A PDZ domain poses a mixed chemical problem: its shallow groove sets nonpolar side chains beside the exposed backbone of a β-strand, and a binder must compensate for the water it strips from each polar group. The target here was a PDZ domain of rat glutamate receptor-interacting protein 1.

Target sequence: TVEVTLHKEGNTFGFVIRGGAHDDRNKSRPVVITCVRPGGPADREGTIKPGDRLLSVDGIRLLGTTHAEAMSILKQCGQEATLLIEYDV

Starting binder, a helical miniprotein of 92 residues: SNYMSNEEFAQVVKDQAERSEEKDADKIVQRAVERAARKAGLSVAEIRRQHPELISSAVQVLMFLGPSATGAQRRRMLARELGETVRDLRNQ

A model of the two together, with the target as the first chain:
């Protein structure tokens, strides 16, 4: 795993996540980064790539969170956050 | 009907996002929720309860694109991302 620290621009870190927990376990999926905005904070930092798993935000583990909860965590964090990333397997 | 399908709600979101002059992602999606509620004869709260993942995905996509995105850019990316979400929710 890798820790990456990013600063928001336009209230985002410049990536899109998909996945998250569901009531039906068969629909639960890991939180995965699917897009990185060219020229955005994540892209300029360079470590995060589409397909990587997002494991935690500022130490808050995303395992067990719904997509909406993970989005809320990303929205509620400060302008800077430390992200724990696992490379696409 | 007492329920709006995922496919129908996703279409309302795409249409609203494409035509909207609003720049704030949360406000764009709120307008879509209000339109969906009116179309379905349901409350806003009920639409939000029925479609929480589609709502969160839509807000994320619009925030990702940013305030300068065109209506066409909004429709295109929402079609992709919400389509994948609808597919995931349907398959079980």
């Amino acid at each position: 795993t890798v820790e990456v620290t990013l600063h928001k621009e336009g209230n985002t870190f410049g990536f899109v996540i998909r996945g998250g927990a569901h009531d039906d376990r068969n629909k639960s999926r890991p939180v995965v980064i699917t897009c990185v905005r060219p020229g955005g904070p994540a892209d300029r930092e360079g470590t995060i790539k589409p397909g990587d798993r997002l494991l935690s935000v500022d130490g808050i583990r995303l395992l067990g969170t719904t997509h909406a909860e993970a989005m809320s965590i990303l929205k509620q964090c400060g302008q800077e956050a430390t992200l724990l990333i696992e490379y696409d397997v | 009907s007492n329920y709006m399908s995922n496919e129908e709600f996703a279409q309302v979101v795409k249409d609203q996002a494409e035509r909207s002059e609003e720049k704030d992602a949360d406000k764009i999606v709120q307008r879509a929720v209000e339109r969906a509620a009116r179309k379905a004869g349901l409350s806003v709260a009920e639409i939000r309860r029925q479609h929480p993942e589609l709502i969160s995905s839509a807000v994320q996509v619009l925030m990702f694109l940013g305030p300068s995105a065109t209506g066409a850019q909004r429709r295109r990316m929402l079609a992709r991302e919400l389509g994948e979400t609808v597919r995931d929710l349907r398959n079980q």

Every structure and every verdict on binding came from computation, not measurement. Each trial mutated the incumbent, the best design so far. Residues belong to the binder unless marked as the target's.

## Trial 1

Asp26→Glu/Val59→Thr altered an aspartate salt-bridged to target Lys75 and a valine that grazed target Met71. The variant ranked lower than the starting design. It had no reliable pose, so contacts could not explain the result.

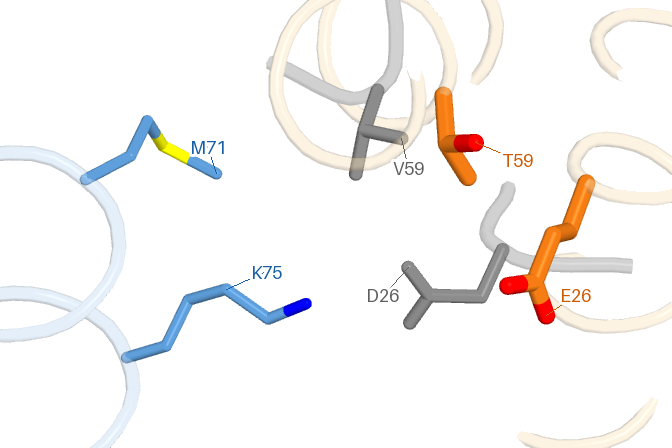
Asp26→Glu/Val59→Thr laid onto the earlier pose near target Met71 and Lys75, with old side chains gray, new ones orange and target residues blue. Throughout, dashed lines are the polar contacts of just the one model drawn; some don't hold up in repeat predictions, and the text doesn't count them.

## Trial 2

Ser56→Asn/Ser57→Thr enlarged two serines on binder helix 4. Ser56 had hydrogen-bonded to target His67 and rested against target Ala68, while Ser57 only brushed that histidine. Predicted binding was greatly reduced, and the pose was uncertain. Space at position 56 may be tight, although either mutation could have been responsible.

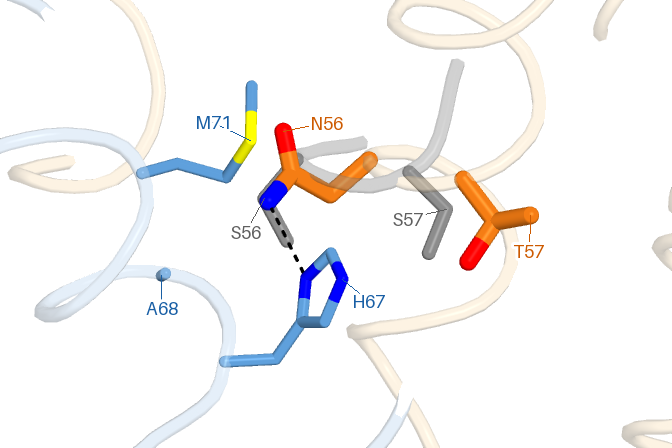
Ser56→Asn/Ser57→Thr beside target His67, Ala68 and Met71.

## Trial 3

Gln60→Ser/Thr85→Val shortened a glutamine that contacted target Val16, Ile17 and Met71 and hydrogen-bonded to the target's Ile17 backbone and His67. Thr85, on helix 5, had no persistent contact. The variant ranked higher and became the incumbent.

Ser60 touched only target Met71, Val85 lay against target Arg18, and Glu53 and Asp88 gained salt bridges to target Arg29. Valine plausibly suited the aliphatic stem of arginine, and these gains may have outweighed the lost hydrogen bonds.

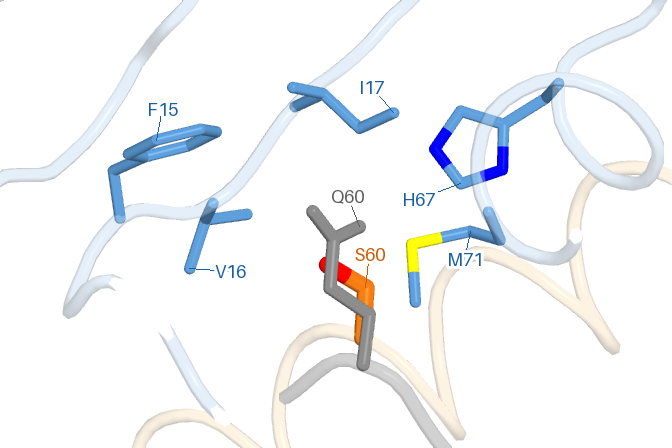
Gln60→Ser with target Val16, Ile17, His67 and Met71.

## Trial 4

Ser57→Gln/Phe64→Met changed the serine skimming target His67 and a helix 4 phenylalanine seated against target Gly14 to Val16 and Cys35 to Arg37. This pair ranked far lower, with no dependable pose. Flexible methionine may cover that patch less well than a flat ring, but its effect was not isolated.

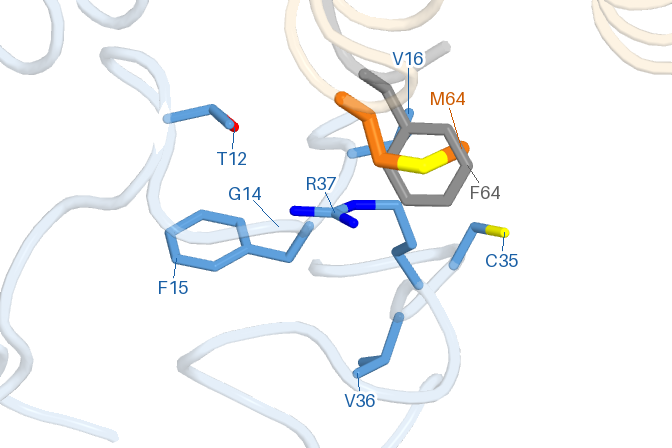
Phe64→Met among target Phe15, Val16, Cys35 and Arg37.

## Trial 5

In Asp26→Ile/Ser60→Trp, hydrophobic residues replaced the partner of target Lys75 and the serine touching target Met71. Predicted binding was sharply reduced. The binder could not be placed with confidence, perhaps because tryptophan was too bulky for the groove.

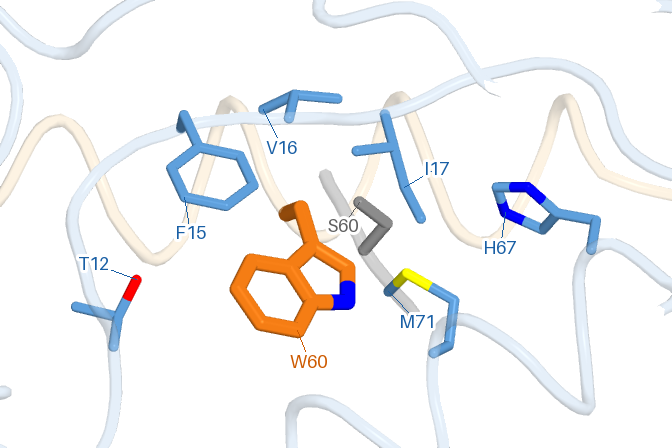
Ser60→Trp with target Phe15, Ile17, His67 and Met71.

## Trial 6

Glu21→Arg/Glu81→Gln removed two acids: Glu21 sat in a loop without stable target contact, and Glu81 on helix 5 hydrogen-bonded to target Thr34. The design ranked far below the incumbent. No clear pose emerged, but a more positive binder may be a poor match for this arginine-bearing surface.

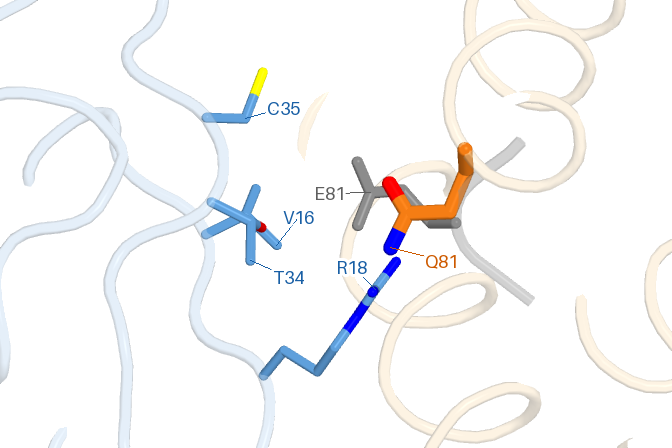
Glu81→Gln near target Arg18, Thr34 and Cys35.

## Trial 7

Glu53→Phe/Gln92→Glu replaced a helix 4 glutamate that paired with target Arg29 and leaned on target His67, along with the terminal glutamine beside target Asn26 and Lys27. A large reduction in predicted binding followed, with the pose unresolved. An acid at the chain end presumably could not substitute for one at position 53.

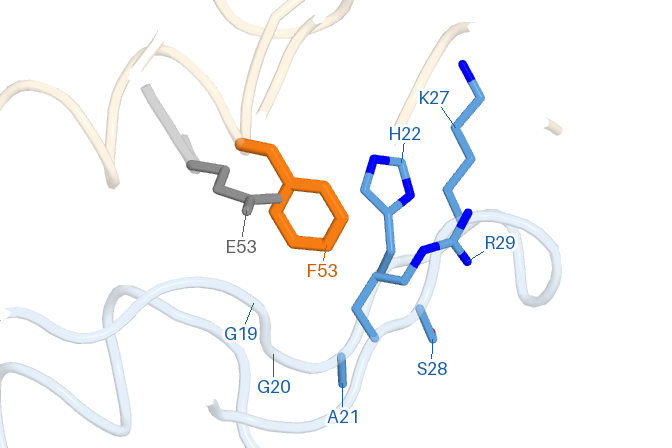
Glu53→Phe near target Gly19, His22 and Arg29.

## Trial 8

Glu53→Ser/Gln92→His put a small polar residue in place of the partner of target Arg29, and an imidazole in place of the amide beside target Lys27. The variant ranked far lower and lacked a trustworthy pose. Since serine fared like phenylalanine, lost charge seemed likelier than crowding, though position 92 changed both times.

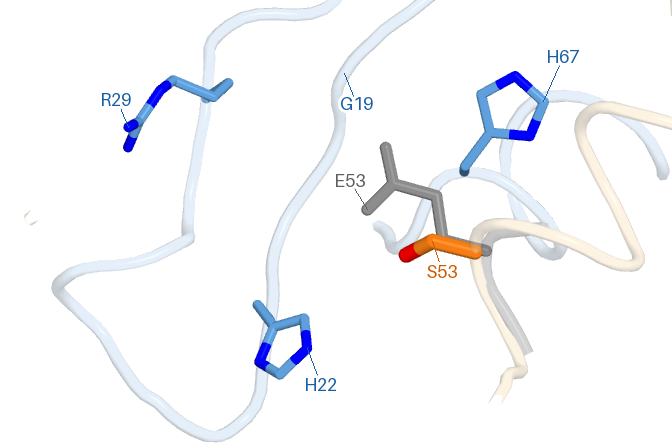
Glu53→Ser with target Gly19, His22, Arg29 and His67.

## Trial 9

Glu53→Lys/Glu84→Gln reversed the charge paired with target Arg29 and neutralized a helix 5 acid salt-bridged to target Arg18. Predicted binding was much reduced. Without a credible pose, repulsion between Lys53 and the target's basic residues remained only a plausible contributor.

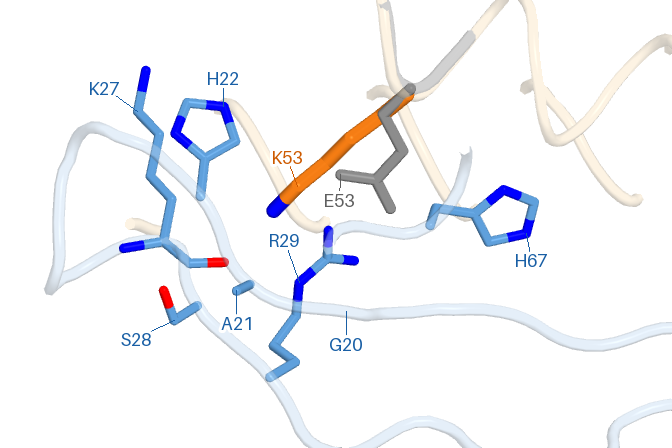
Glu53→Lys laid onto the earlier pose near target His22, Lys27 and Arg29.

## Trial 10

Ala10→Val/Ser57→Gln altered a helix 1 alanine with no lasting target contact and the serine that just reached target His67. Predicted binding was improved, and both mutations were carried forward.

Gln57 lay against target His67 and hydrogen-bonded to it and to the target's Ile17 backbone. The longer amide probably helped by linking the strand and helix that flank the groove, although Val10 may have contributed. The bridge from Asp26 to target Lys75 disappeared, suggesting that it was dispensable.

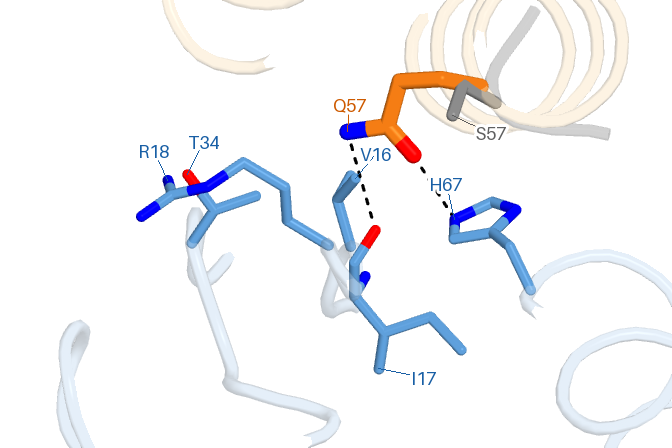
Ser57→Gln with target Ile17, Arg18 and His67.

## Trial 11

Ser56→Pro/Asp88→Glu changed the serine against target His67 and Ala68 and lengthened the helix 5 acid bridging target Arg18 and Arg29. The pair ranked far lower, and its placement was uncertain. Proline lacks the hydroxyl and may have distorted helix 4, while the longer acid may have fitted the arginines poorly.

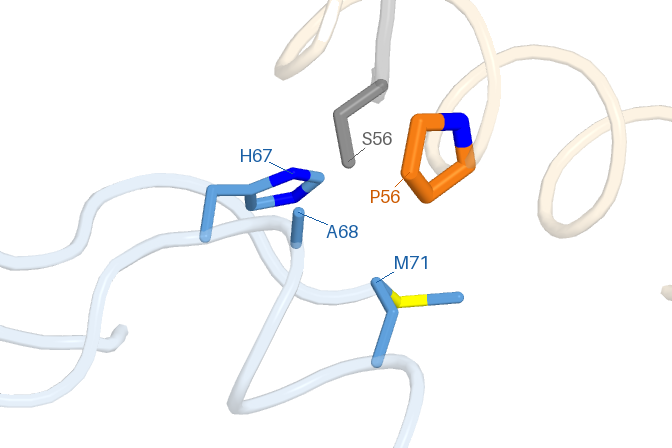
Ser56→Pro beside target His67, Ala68 and Met71.

## Trial 12

Leu89→Asp/Gln92→Phe replaced residues resting on target Lys27 and Asn26, respectively. Predicted binding was strongly reduced. Asp89 formed a salt bridge with target Lys27 and Asp26 regained its own, but Phe92 found no stable contact and Glu53 lost its bridge to target Arg29. The new ion pairs apparently did not repay the losses.

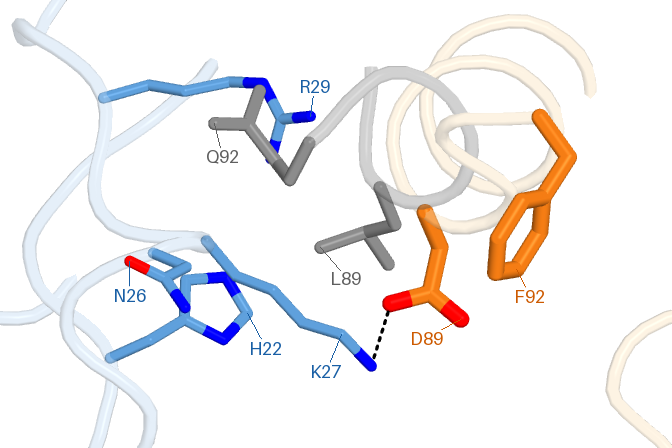
Leu89→Asp/Gln92→Phe near target Asn26, Lys27 and Arg29.

## Trial 13

Glu84→Pro/Leu89→Asp altered helix 5 where it met target Arg18 and Lys27. This design ranked far lower. Pro84 still touched target Arg18, but Asp89 only grazed target His22 and Lys27, and the bridges from Glu53 to target Arg29 and from Asp88 to target Arg18 were lost. Helix strain or the missing leucine could have loosened this region.

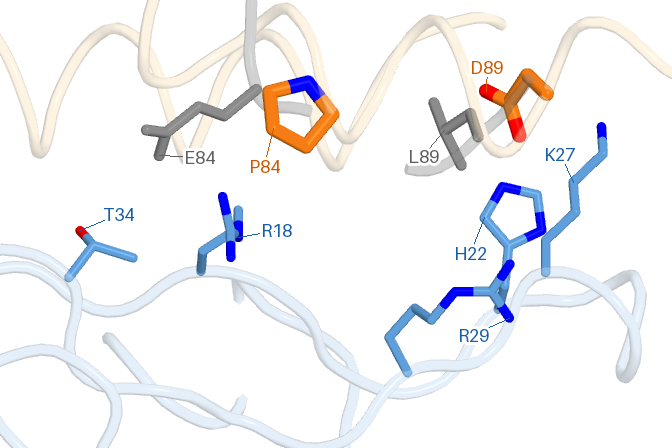
Glu84→Pro/Leu89→Asp with target Arg18, His22, Lys27 and Arg29.

## Trial 14

Glu53→Asn/Val85→Lys exchanged the acid paired with target Arg29 and the valine against target Arg18. Predicted binding was greatly reduced, with no reliable pose. Removing a negative charge and adding a positive one, each beside an arginine, probably worsened the electrostatic match.

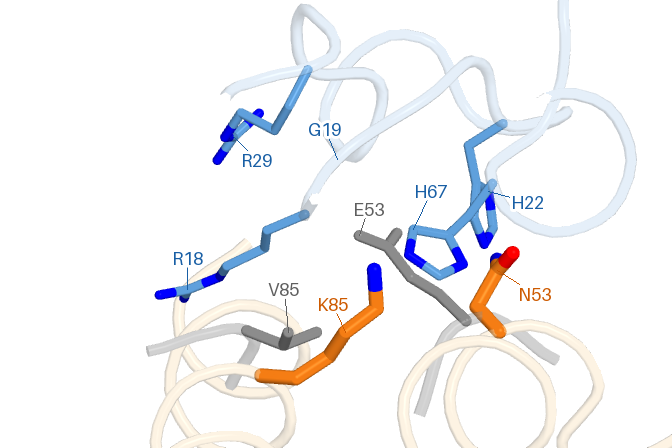
Glu53→Asn/Val85→Lys near target Arg18, His22 and Arg29.

## Trial 15

Glu53→Gln/Phe64→Ile converted the partner of target Arg29 to an amide and replaced the ring lying on target Phe15, Val16 and Cys35 to Arg37. The variant ranked far lower. Gln53 touched target His67 without a salt bridge. Ile64 reached target Gly14 but lost target Cys35 and Val36, and Met77 also left that cysteine. Both charge and ring shape may have mattered.

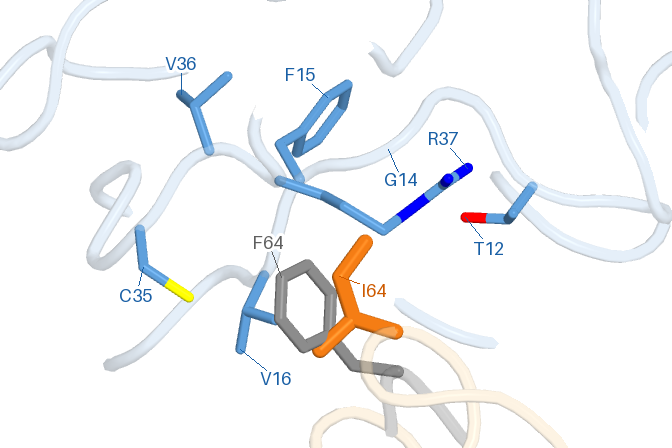
Phe64→Ile among target Gly14, Phe15, Val16, Cys35 and Arg37.

## Trial 16

Glu53→Ala/Glu84→Gln neutralized the acids contacting target Arg29 and Arg18, respectively. Predicted binding was reduced by a wide margin. Ala53 made no persistent contact, whereas Gln84 stayed against target Arg18. The lost salt bridge was the likelier cause, in line with the other substitutions of Glu53.

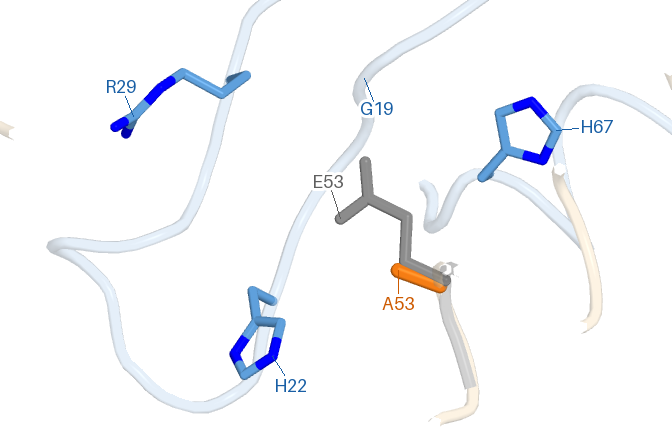
Glu53→Ala with target Gly19, His22, Arg29 and His67.

## Trial 17

Ala25→Pro/Gln57→Ile changed a helix 2 alanine without regular target contact and the glutamine bonded to the target's Ile17 backbone and His67. It ranked far lower, and no convincing pose was found. Isoleucine cannot make those side-chain hydrogen bonds, but proline may also have disturbed the fold.

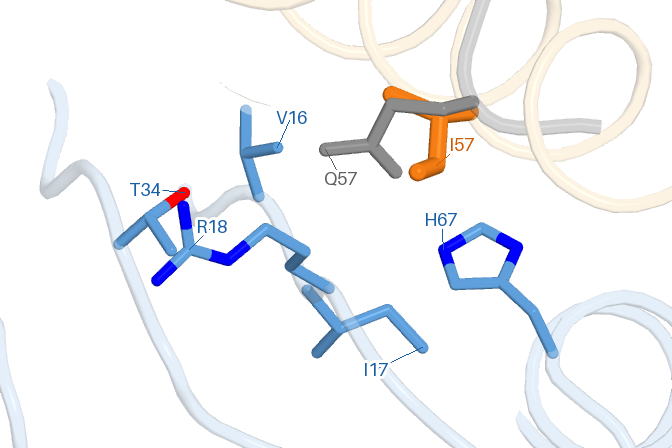
Gln57→Ile with target Ile17, Arg18 and His67.

## Trial 18

Arg80→His/Glu81→Tyr replaced an arginine brushing target Cys35 and the glutamate hydrogen-bonded to target Thr34. Predicted binding was sharply reduced. The binder shifted, leaving His80 without steady contact and Tyr81 only skimming target Val16, Thr34 and Cys35. Glu53, Met77 and Glu84 also lost contacts, suggesting that the new rings did not fit the earlier arrangement.

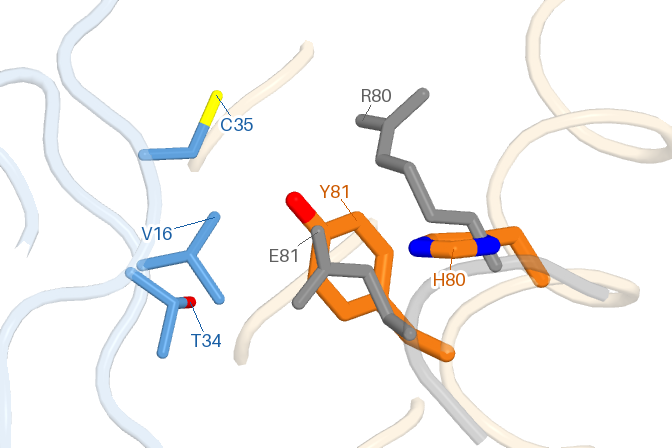
Arg80→His/Glu81→Tyr near target Val16, Thr34 and Cys35.

## Trial 19

Ser60→Gln/Gln73→Glu restored the original residue where serine touched target Met71 and added an acid at a helix 5 position lacking stable contact. The variant ranked higher and replaced the incumbent.

Gln60 again contacted target Val16 and Ile17 and hydrogen-bonded to the target's Ile17 backbone and His67. Glu53 gained hydrogen bonds to the target's Gly19 backbone and His22, while Phe64 lost target Val36. A better-filled groove probably helped, although Glu73, still without contact, may have acted through its charge.

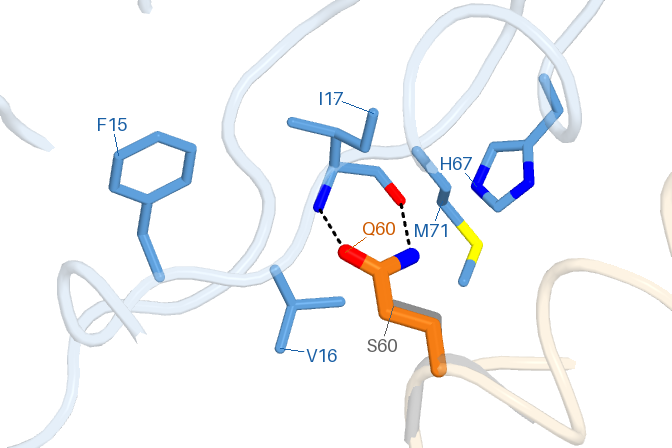
Ser60→Gln with target Val16, Ile17, His67 and Met71.

## The resulting design

The best design overall came from trial 19: SNYMSNEEFVQVVKDQAERSEEKDADKIVQRAVERAARKAGLSVAEIRRQHPELISQAVQVLMFLGPSATGAERRRMLARELGEVVRDLRNQ

It carried Ala10→Val/Ser57→Gln/Gln73→Glu/Thr85→Val, ranked far higher than the start and had a confidently predicted interface.

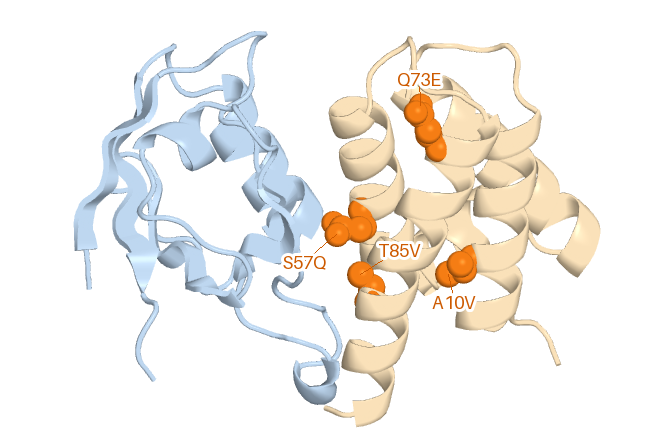
The final complex, with the target pale blue, the binder pale orange and side chains that differ from the start as orange spheres.

Because mutations always came in pairs, the preferences of single positions remained inferences. On helix 4, the predictions favored glutamate at 53 facing target Arg29, a small serine at 56 against target His67 and Ala68, and glutamines at 57 and 60 bonding to both the target's Ile17 backbone and His67. They also favored phenylalanine at 64, over the patch around target Phe15, Val16 and Cys35.

On helix 5, they favored acids at 81, 84 and 88 near target Thr34, Arg18 and Arg29, with nonpolar Val85 and Leu89 against target Arg18 and Lys27. They disfavored variants that removed the acid at 53 or the ring at 64, added positive charge near the target's arginines, put bulky aromatics at 60 or 81, placed aspartate at 89, or introduced proline into a helix.